Scientist: The target is a helix-turn-helix domain-containing protein from Corynebacterium: MTDLLTEEELAQELRRSRRTVQRWRLQGKELPCHMKVGNSIFYRRDDVDTWFDEQVKKFREIKYAD

The starting binder is a nanobody, numbered sequentially along its chain: QVQLVESGGGLVQPGRSLRLSCAASGYDDSFLIMAWYRQAPGKQRELVASILLDILERYADSVKGRFTISRDNGKNTVYLQMNSLKPEDTAVYYCNVADNDYWGQGTQVTVSS

Backbone model:
């Protein structure tokens, strides 16, 4: 069974405020896929993990000068 | 469009330290990846250090162990602590974020006896 995270729980994992994550979502920044249930935003654990691995990969691919 | 303002540069003797600051202005107040670059006269701009959120850091080999990138939690401010400065570190230092085409004026760092 896939665990769900609240927007606050995602923010804690990213070491950011909930307000920052909300702004990222509203600004269309690349974030994990979310689910909307009523007025609440949720994220699946698997989507968060996949997204984070993608961010780490992008980060490691940044080129440094020789 | 993000405007980045670098500060903290100066003229220092070899072996001394400087702390650079970079503030992003505009409506964005956070980025996932932020980085420091430098450009010495007659050379291409090179990536010096990068940070993902406030948890993963990478450095160019020439500065490992001497420079430390960091940022304020949830803020658009990134820092570069430069220790044990060498003449080879002389350059204009810039901060930027991924895929931003605009560069600020940078901050000059000069390391000389």

How does it sit?

Colleague: All structures and outcomes here are computed, not measured in an assay. The binder's CDR2 residues Leu52, Ile55 and Leu56 cover a helical patch formed by target Phe52, Val56 and Phe59. In CDR1, Leu32 rests against target Trp24 and Trp51, and Asp29 forms a salt bridge with target Arg23. Framework Leu47 meets target Tyr64.

Scientist: Does the F31Y mutant hold the target more tightly?

Colleague: Seemingly not; its predicted grip stays similar. In CDR1, Phe31 only grazes target Lys29, and tyrosine brushes Arg16 and Trp24 too. The added hydroxyl finds no steady partner, and we keep the starting design.

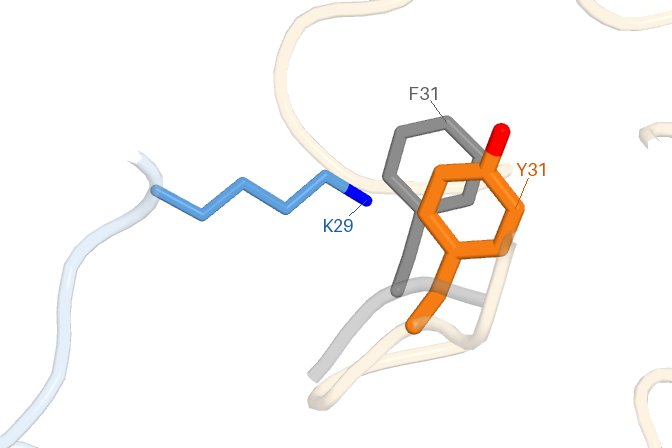
F31Y beside target Lys29, with the old side chain gray, the new one orange and target residues blue. Here and below, any dashes link polar atoms that lie close in one sampled model; some don't hold up in repeat predictions, and the text doesn't count them.

Scientist: Is L32N with L52I an upgrade?

Colleague: No, a large predicted downgrade, with no reliable pose. Leu32 lay against the target's tryptophans, and Leu52 against its Gln55, Val56 and Phe59. Polar asparagine may suit the rings poorly, or isoleucine's branching may spoil the fit.

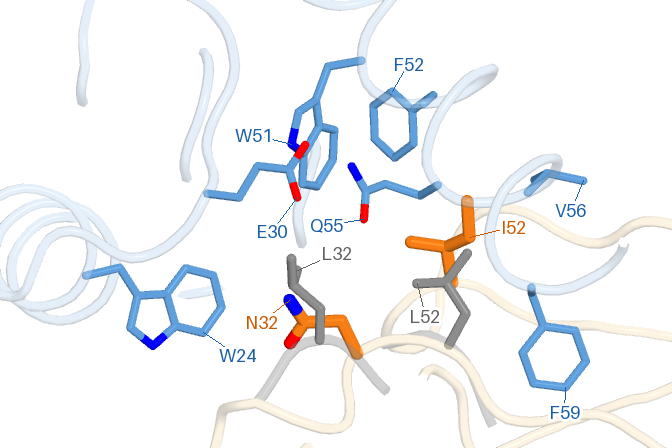
L32N and L52I near target Trp24, Trp51, Val56 and Phe59.

Scientist: Do D28S and L52H make the binder stick better?

Colleague: No, predicted binding is far worse, and the placement is uncertain. Asp28 in CDR1 hardly reached target Gln27, so I suspect the polar histidine replacing well-packed Leu52, though the pair can't be separated.

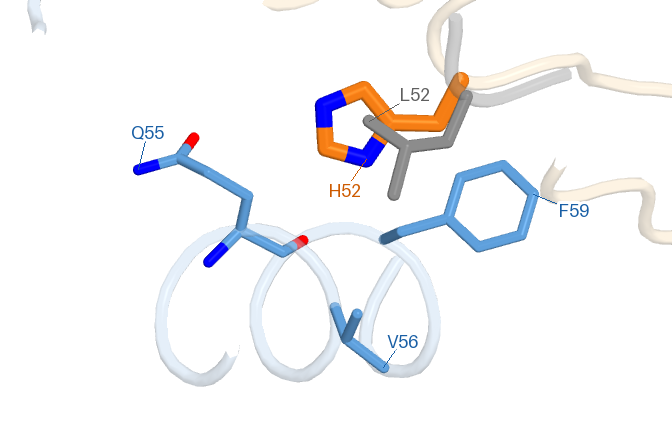
L52H overlaid on the earlier pose, by target Gln55, Val56 and Phe59.

Scientist: Is the L32Y mutant a stronger or weaker binder?

Colleague: Neither; it is predicted to bind equivalently. Tyrosine keeps leucine's contacts with target Trp24 and Trp51, reaches Gln55 and hydrogen-bonds to the Glu30 backbone. The ring fits, but the extra contacts bring no clear gain, so it isn't adopted.

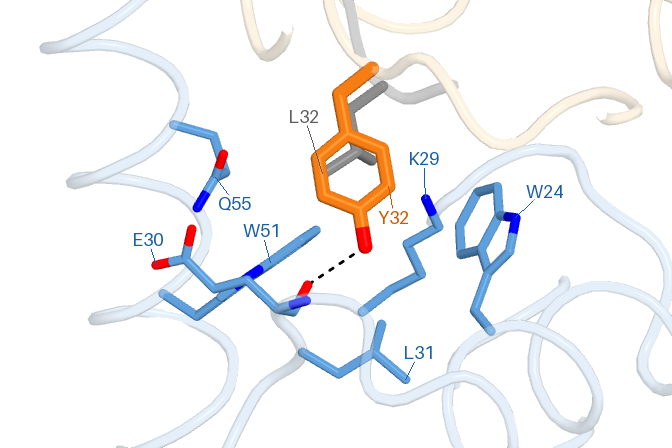
L32Y among target Trp24, Glu30, Trp51 and Gln55.

Scientist: Do Y27V and E57L weaken or strengthen binding?

Colleague: Neither; the prediction is steady. Tyr27 in CDR1 had no lasting contact, and valine just skims target Arg23 and Gln27. At CDR2 position 57, both side chains only graze target Phe59. Both positions look peripheral, and the working design stays.

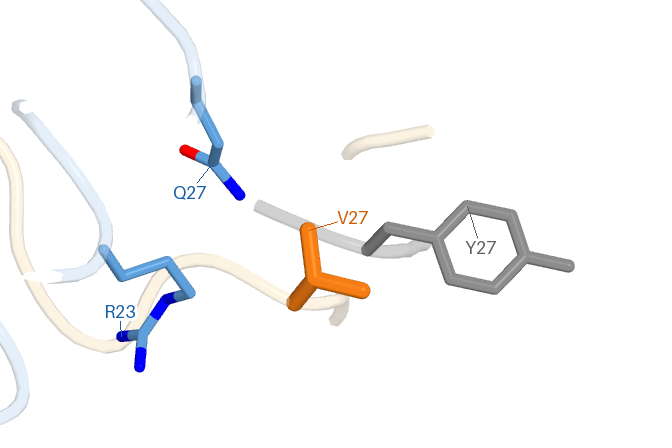
Y27V near target Arg23 and Gln27.

Scientist: With S50Y and E57I, does it still hold on as well?

Colleague: No, it is predicted to hold less well, with no dependable pose. Little Ser50 in CDR2 sat against target Phe59, where tyrosine may be too bulky, although E57I could contribute.

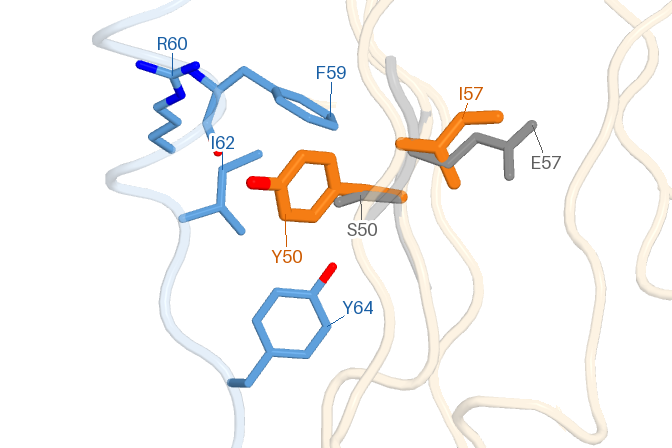
S50Y and E57I overlaid on the earlier pose, near target Phe59, Ile62 and Tyr64.

Scientist: Does the L56N mutant grip more tightly?

Colleague: Seemingly not; its predicted grip loosens and its position becomes unclear. Leu56 covered target Val56 and Phe59, and a polar amide is probably a poor match for that greasy surface.

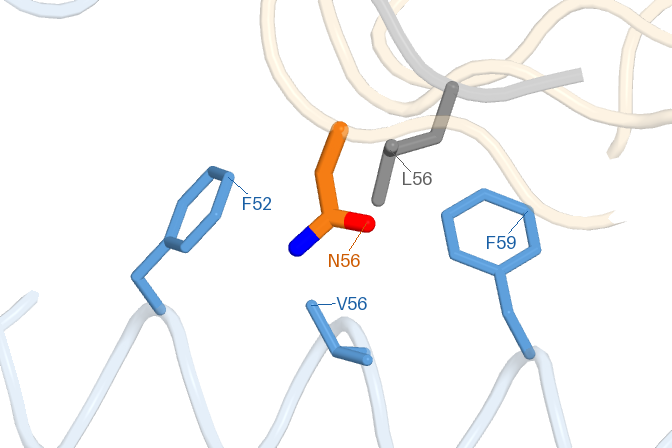
L56N by target Phe52, Val56 and Phe59.

Scientist: Is I55L with A98P an upgrade?

Colleague: Yes, a predicted upgrade, and it becomes the working design. Leu55 keeps isoleucine's contacts with target Arg15 and Phe52. In CDR3, Pro98 rests on target Ile62, whereas alanine had no steady contact. Binder Ile33 trades target Ile62 for Lys58, and framework Tyr37 gains a hydrogen bond to the target's Lys63 backbone. Proline may add packing and stiffen the loop, but neither mutation can take sole credit.

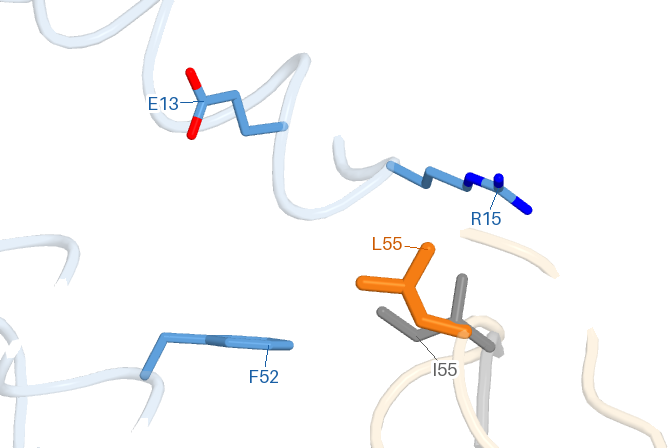
I55L near target Glu13, Arg15 and Phe52.

Scientist: Does D99E make it stick better?

Colleague: Yes, it improves predicted binding and is carried forward. In CDR3, aspartate brushed target Lys58, while the longer glutamate brushes Gln55. Binder Ser30 also gains a backbone hydrogen bond to target Lys29. Such light contacts don't really explain the gain.

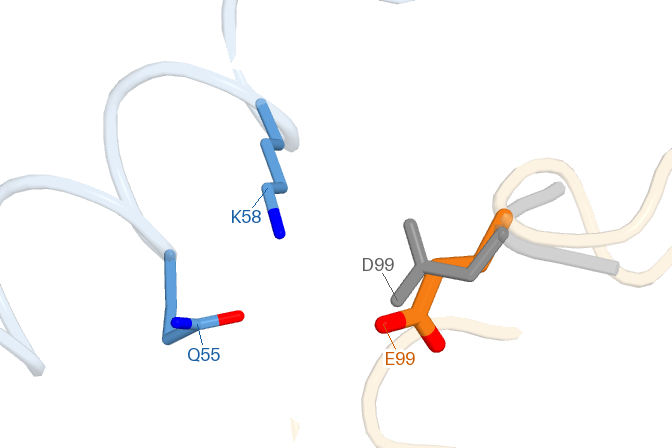
D99E near target Gln55 and Lys58.

Scientist: Is the mutant with L53M and L56I stronger or weaker?

Colleague: Much weaker, by prediction. In CDR2, methionine keeps Leu53's contact with target Leu14 but swaps Arg16 for Phe52. Ile56 retains target Phe59 and loses Val56, and framework hydrogen bonds to target Lys63 and Tyr64 disappear. Both replacements are hydrophobic, so shape probably matters too.

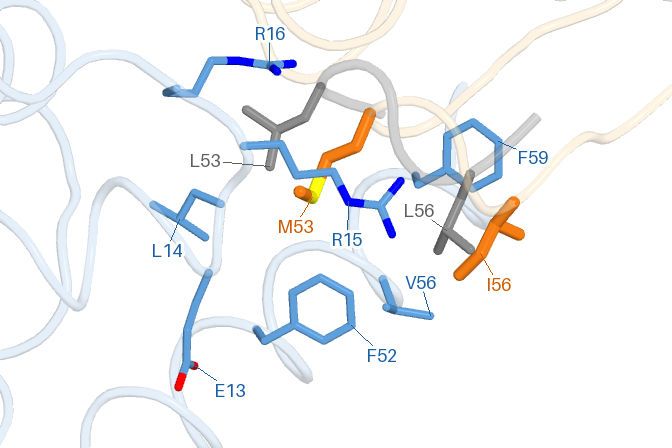
L53M and L56I among target Leu14, Arg16, Phe52, Val56 and Phe59.

Scientist: Do L52P and E57M weaken or strengthen binding?

Colleague: They weaken it greatly in the prediction, leaving no trustworthy pose. Glu57 was marginal, but Leu52 by now spanned target Phe52, Gln55, Val56 and Phe59. Proline likely gives up that reach and may distort CDR2.

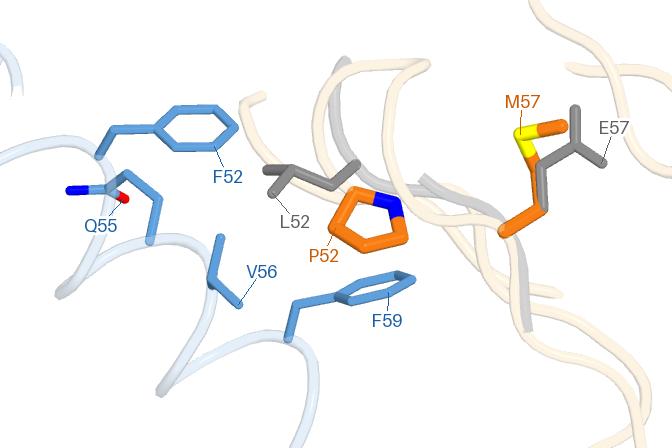
L52P and E57M overlaid on the earlier pose, by target Phe52, Val56 and Phe59.

Scientist: With I33P and R58I, does it hold on as well as before?

Colleague: No, its predicted hold is far poorer. Both positions still touch target Phe59, but Pro33 in CDR1 exchanges target Lys58 for Ile62. In CDR2, isoleucine loses Arg58's packing and hydrogen bond with target Arg60, having no polar group to offer. Either change could be responsible.

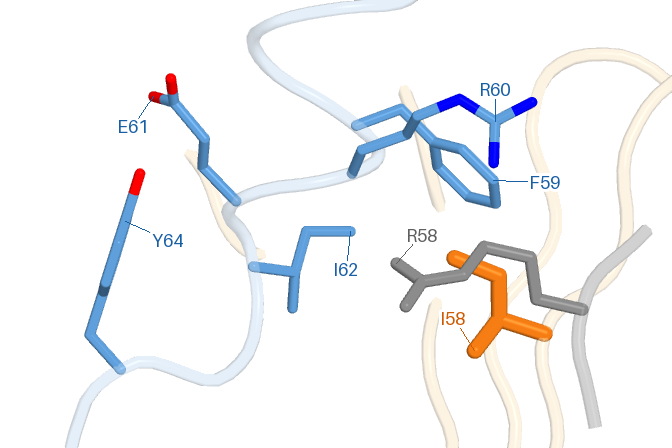
R58I near target Phe59, Arg60 and Tyr64.

Scientist: Does the mutant with D29E and I33V hold more tightly?

Colleague: Seemingly not; its modelled grip loosens. Glu29 hydrogen-bonds to target Gln27 in place of aspartate's salt bridge with Arg23. The smaller Val33 keeps target Phe59 but loses Lys58. New polar contacts elsewhere apparently don't compensate.

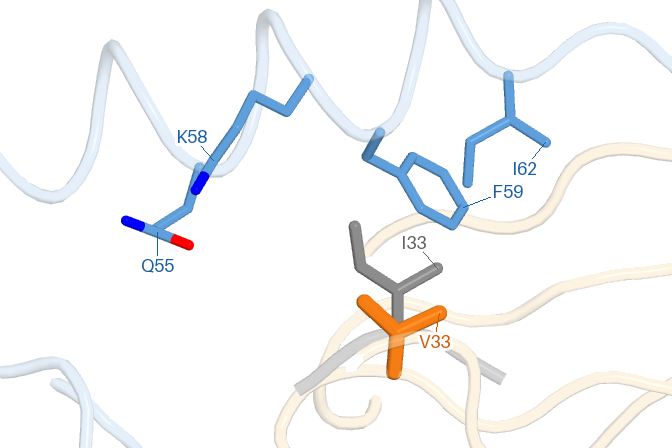
I33V near target Lys58, Phe59 and Ile62.

Scientist: Is S30D with L32Y an upgrade?

Colleague: Yes, a predicted upgrade, and both enter the working design. Asp30 keeps serine's contact with target Trp24 and backbone hydrogen bond to Lys29, though it no longer packs against that lysine. Tyr32 retains leucine's contacts and adds packing and a hydrogen bond to the backbone at target Glu30. L32Y alone was neutral earlier, so the gain may reflect aspartate's charge near basic target residues, the pairing, or the intervening mutations.

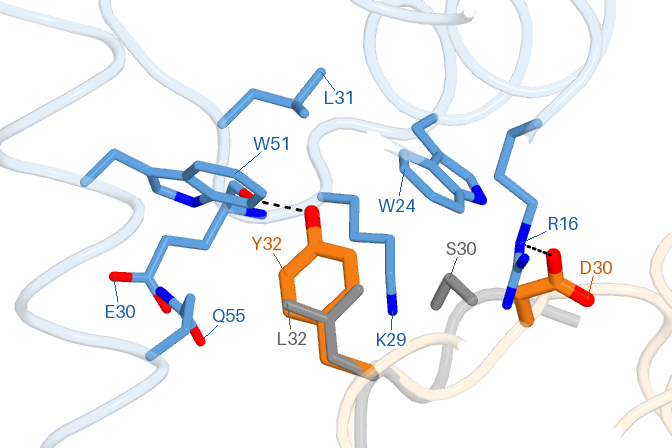
S30D and L32Y among target Trp24, Lys29, Glu30 and Trp51.

Scientist: Do L56T and E57T make it stick better?

Colleague: No, predicted binding is much worse, without a convincing pose. Glu57 had little contact to lose, while threonine is probably too short and polar to replace Leu56 over target Val56 and Phe59.

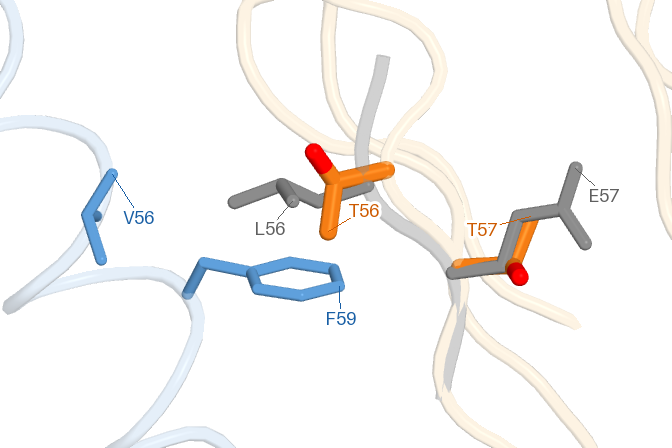
L56T and E57T overlaid on the earlier pose, by target Val56 and Phe59.

Scientist: Is the mutant with L53N and E57M stronger or weaker?

Colleague: Far weaker, as modelled. Asn53 trades leucine's packing on target Leu14 for hydrogen bonds to that residue's backbone and to Arg16, while Met57 still only skims target Phe59. Binder Tyr32 loses target Trp24, Lys29 and Glu30. The new bonds may come at the cost of CDR1's fit.

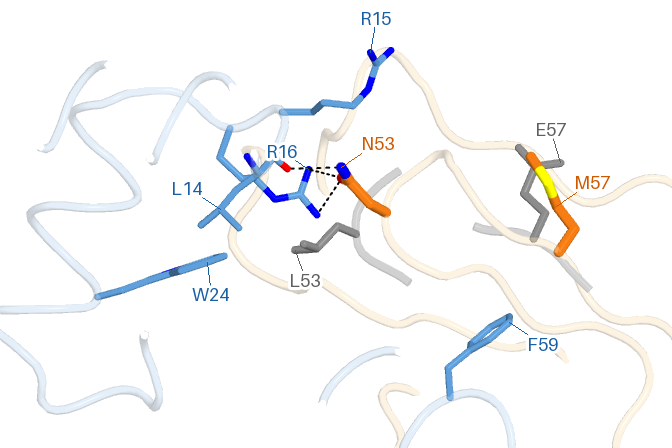
L53N and E57M with target Leu14, Arg16, Trp24 and Phe59.

Scientist: Does L56T alone weaken or strengthen binding?

Colleague: It sharply weakens predicted binding, and again no pose is reliable. Replacing Leu56, which covered target Val56 and Phe59, is thus enough for a large loss without E57T.

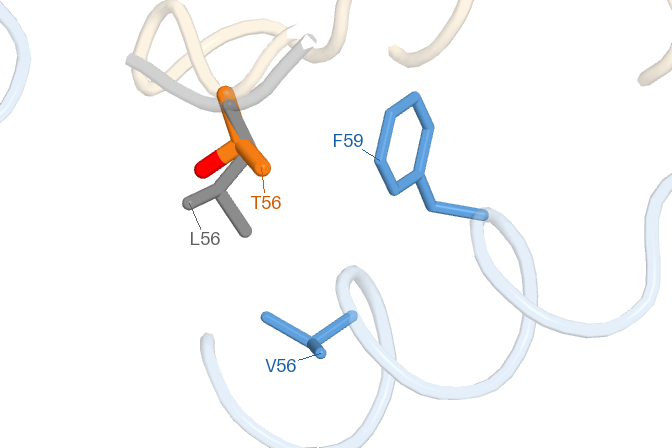
L56T overlaid on the earlier pose, by target Val56 and Phe59.

Scientist: Which design comes out best?

Colleague: The one carrying S30D, L32Y, I55L, A98P and D99E. Its predicted binding is far better than the start's, with moderate confidence in the interface. Its sequence is: QVQLVESGGGLVQPGRSLRLSCAASGYDDDFYIMAWYRQAPGKQRELVASILLDLLERYADSVKGRFTISRDNGKNTVYLQMNSLKPEDTAVYYCNVPENDYWGQGTQVTVSS

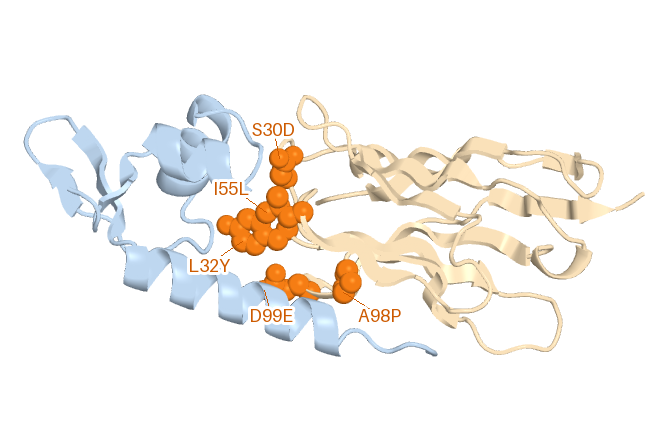
The final complex, with the target pale blue, the binder pale orange and side chains that differ from the start as orange spheres.

Scientist: So what does this target want?

Colleague: The predictions favor CDR2 leucines at 52, 53, 55 and 56, covering target Leu14, Phe52, Val56 and Phe59. The evidence is clearest for Leu56, where polar replacements hurt on their own. Around target Phe59, they also favor keeping the binder's Ile33, small Ser50 and Arg58, though those were only changed in pairs.

In CDR1, they favor Tyr32 against the target's tryptophans, together with Asp30. In CDR3, they favor Pro98 on target Ile62 and Glu99, which forms a salt bridge with target Lys58 in the final model. Framework Tyr37, Arg45 and Leu47 hold the target's tail.

Binder positions 27, 31 and 57 look more tolerant. The predictions argue against polar residues or proline in the leucine patch, and against assuming isoleucine can stand in for leucine there.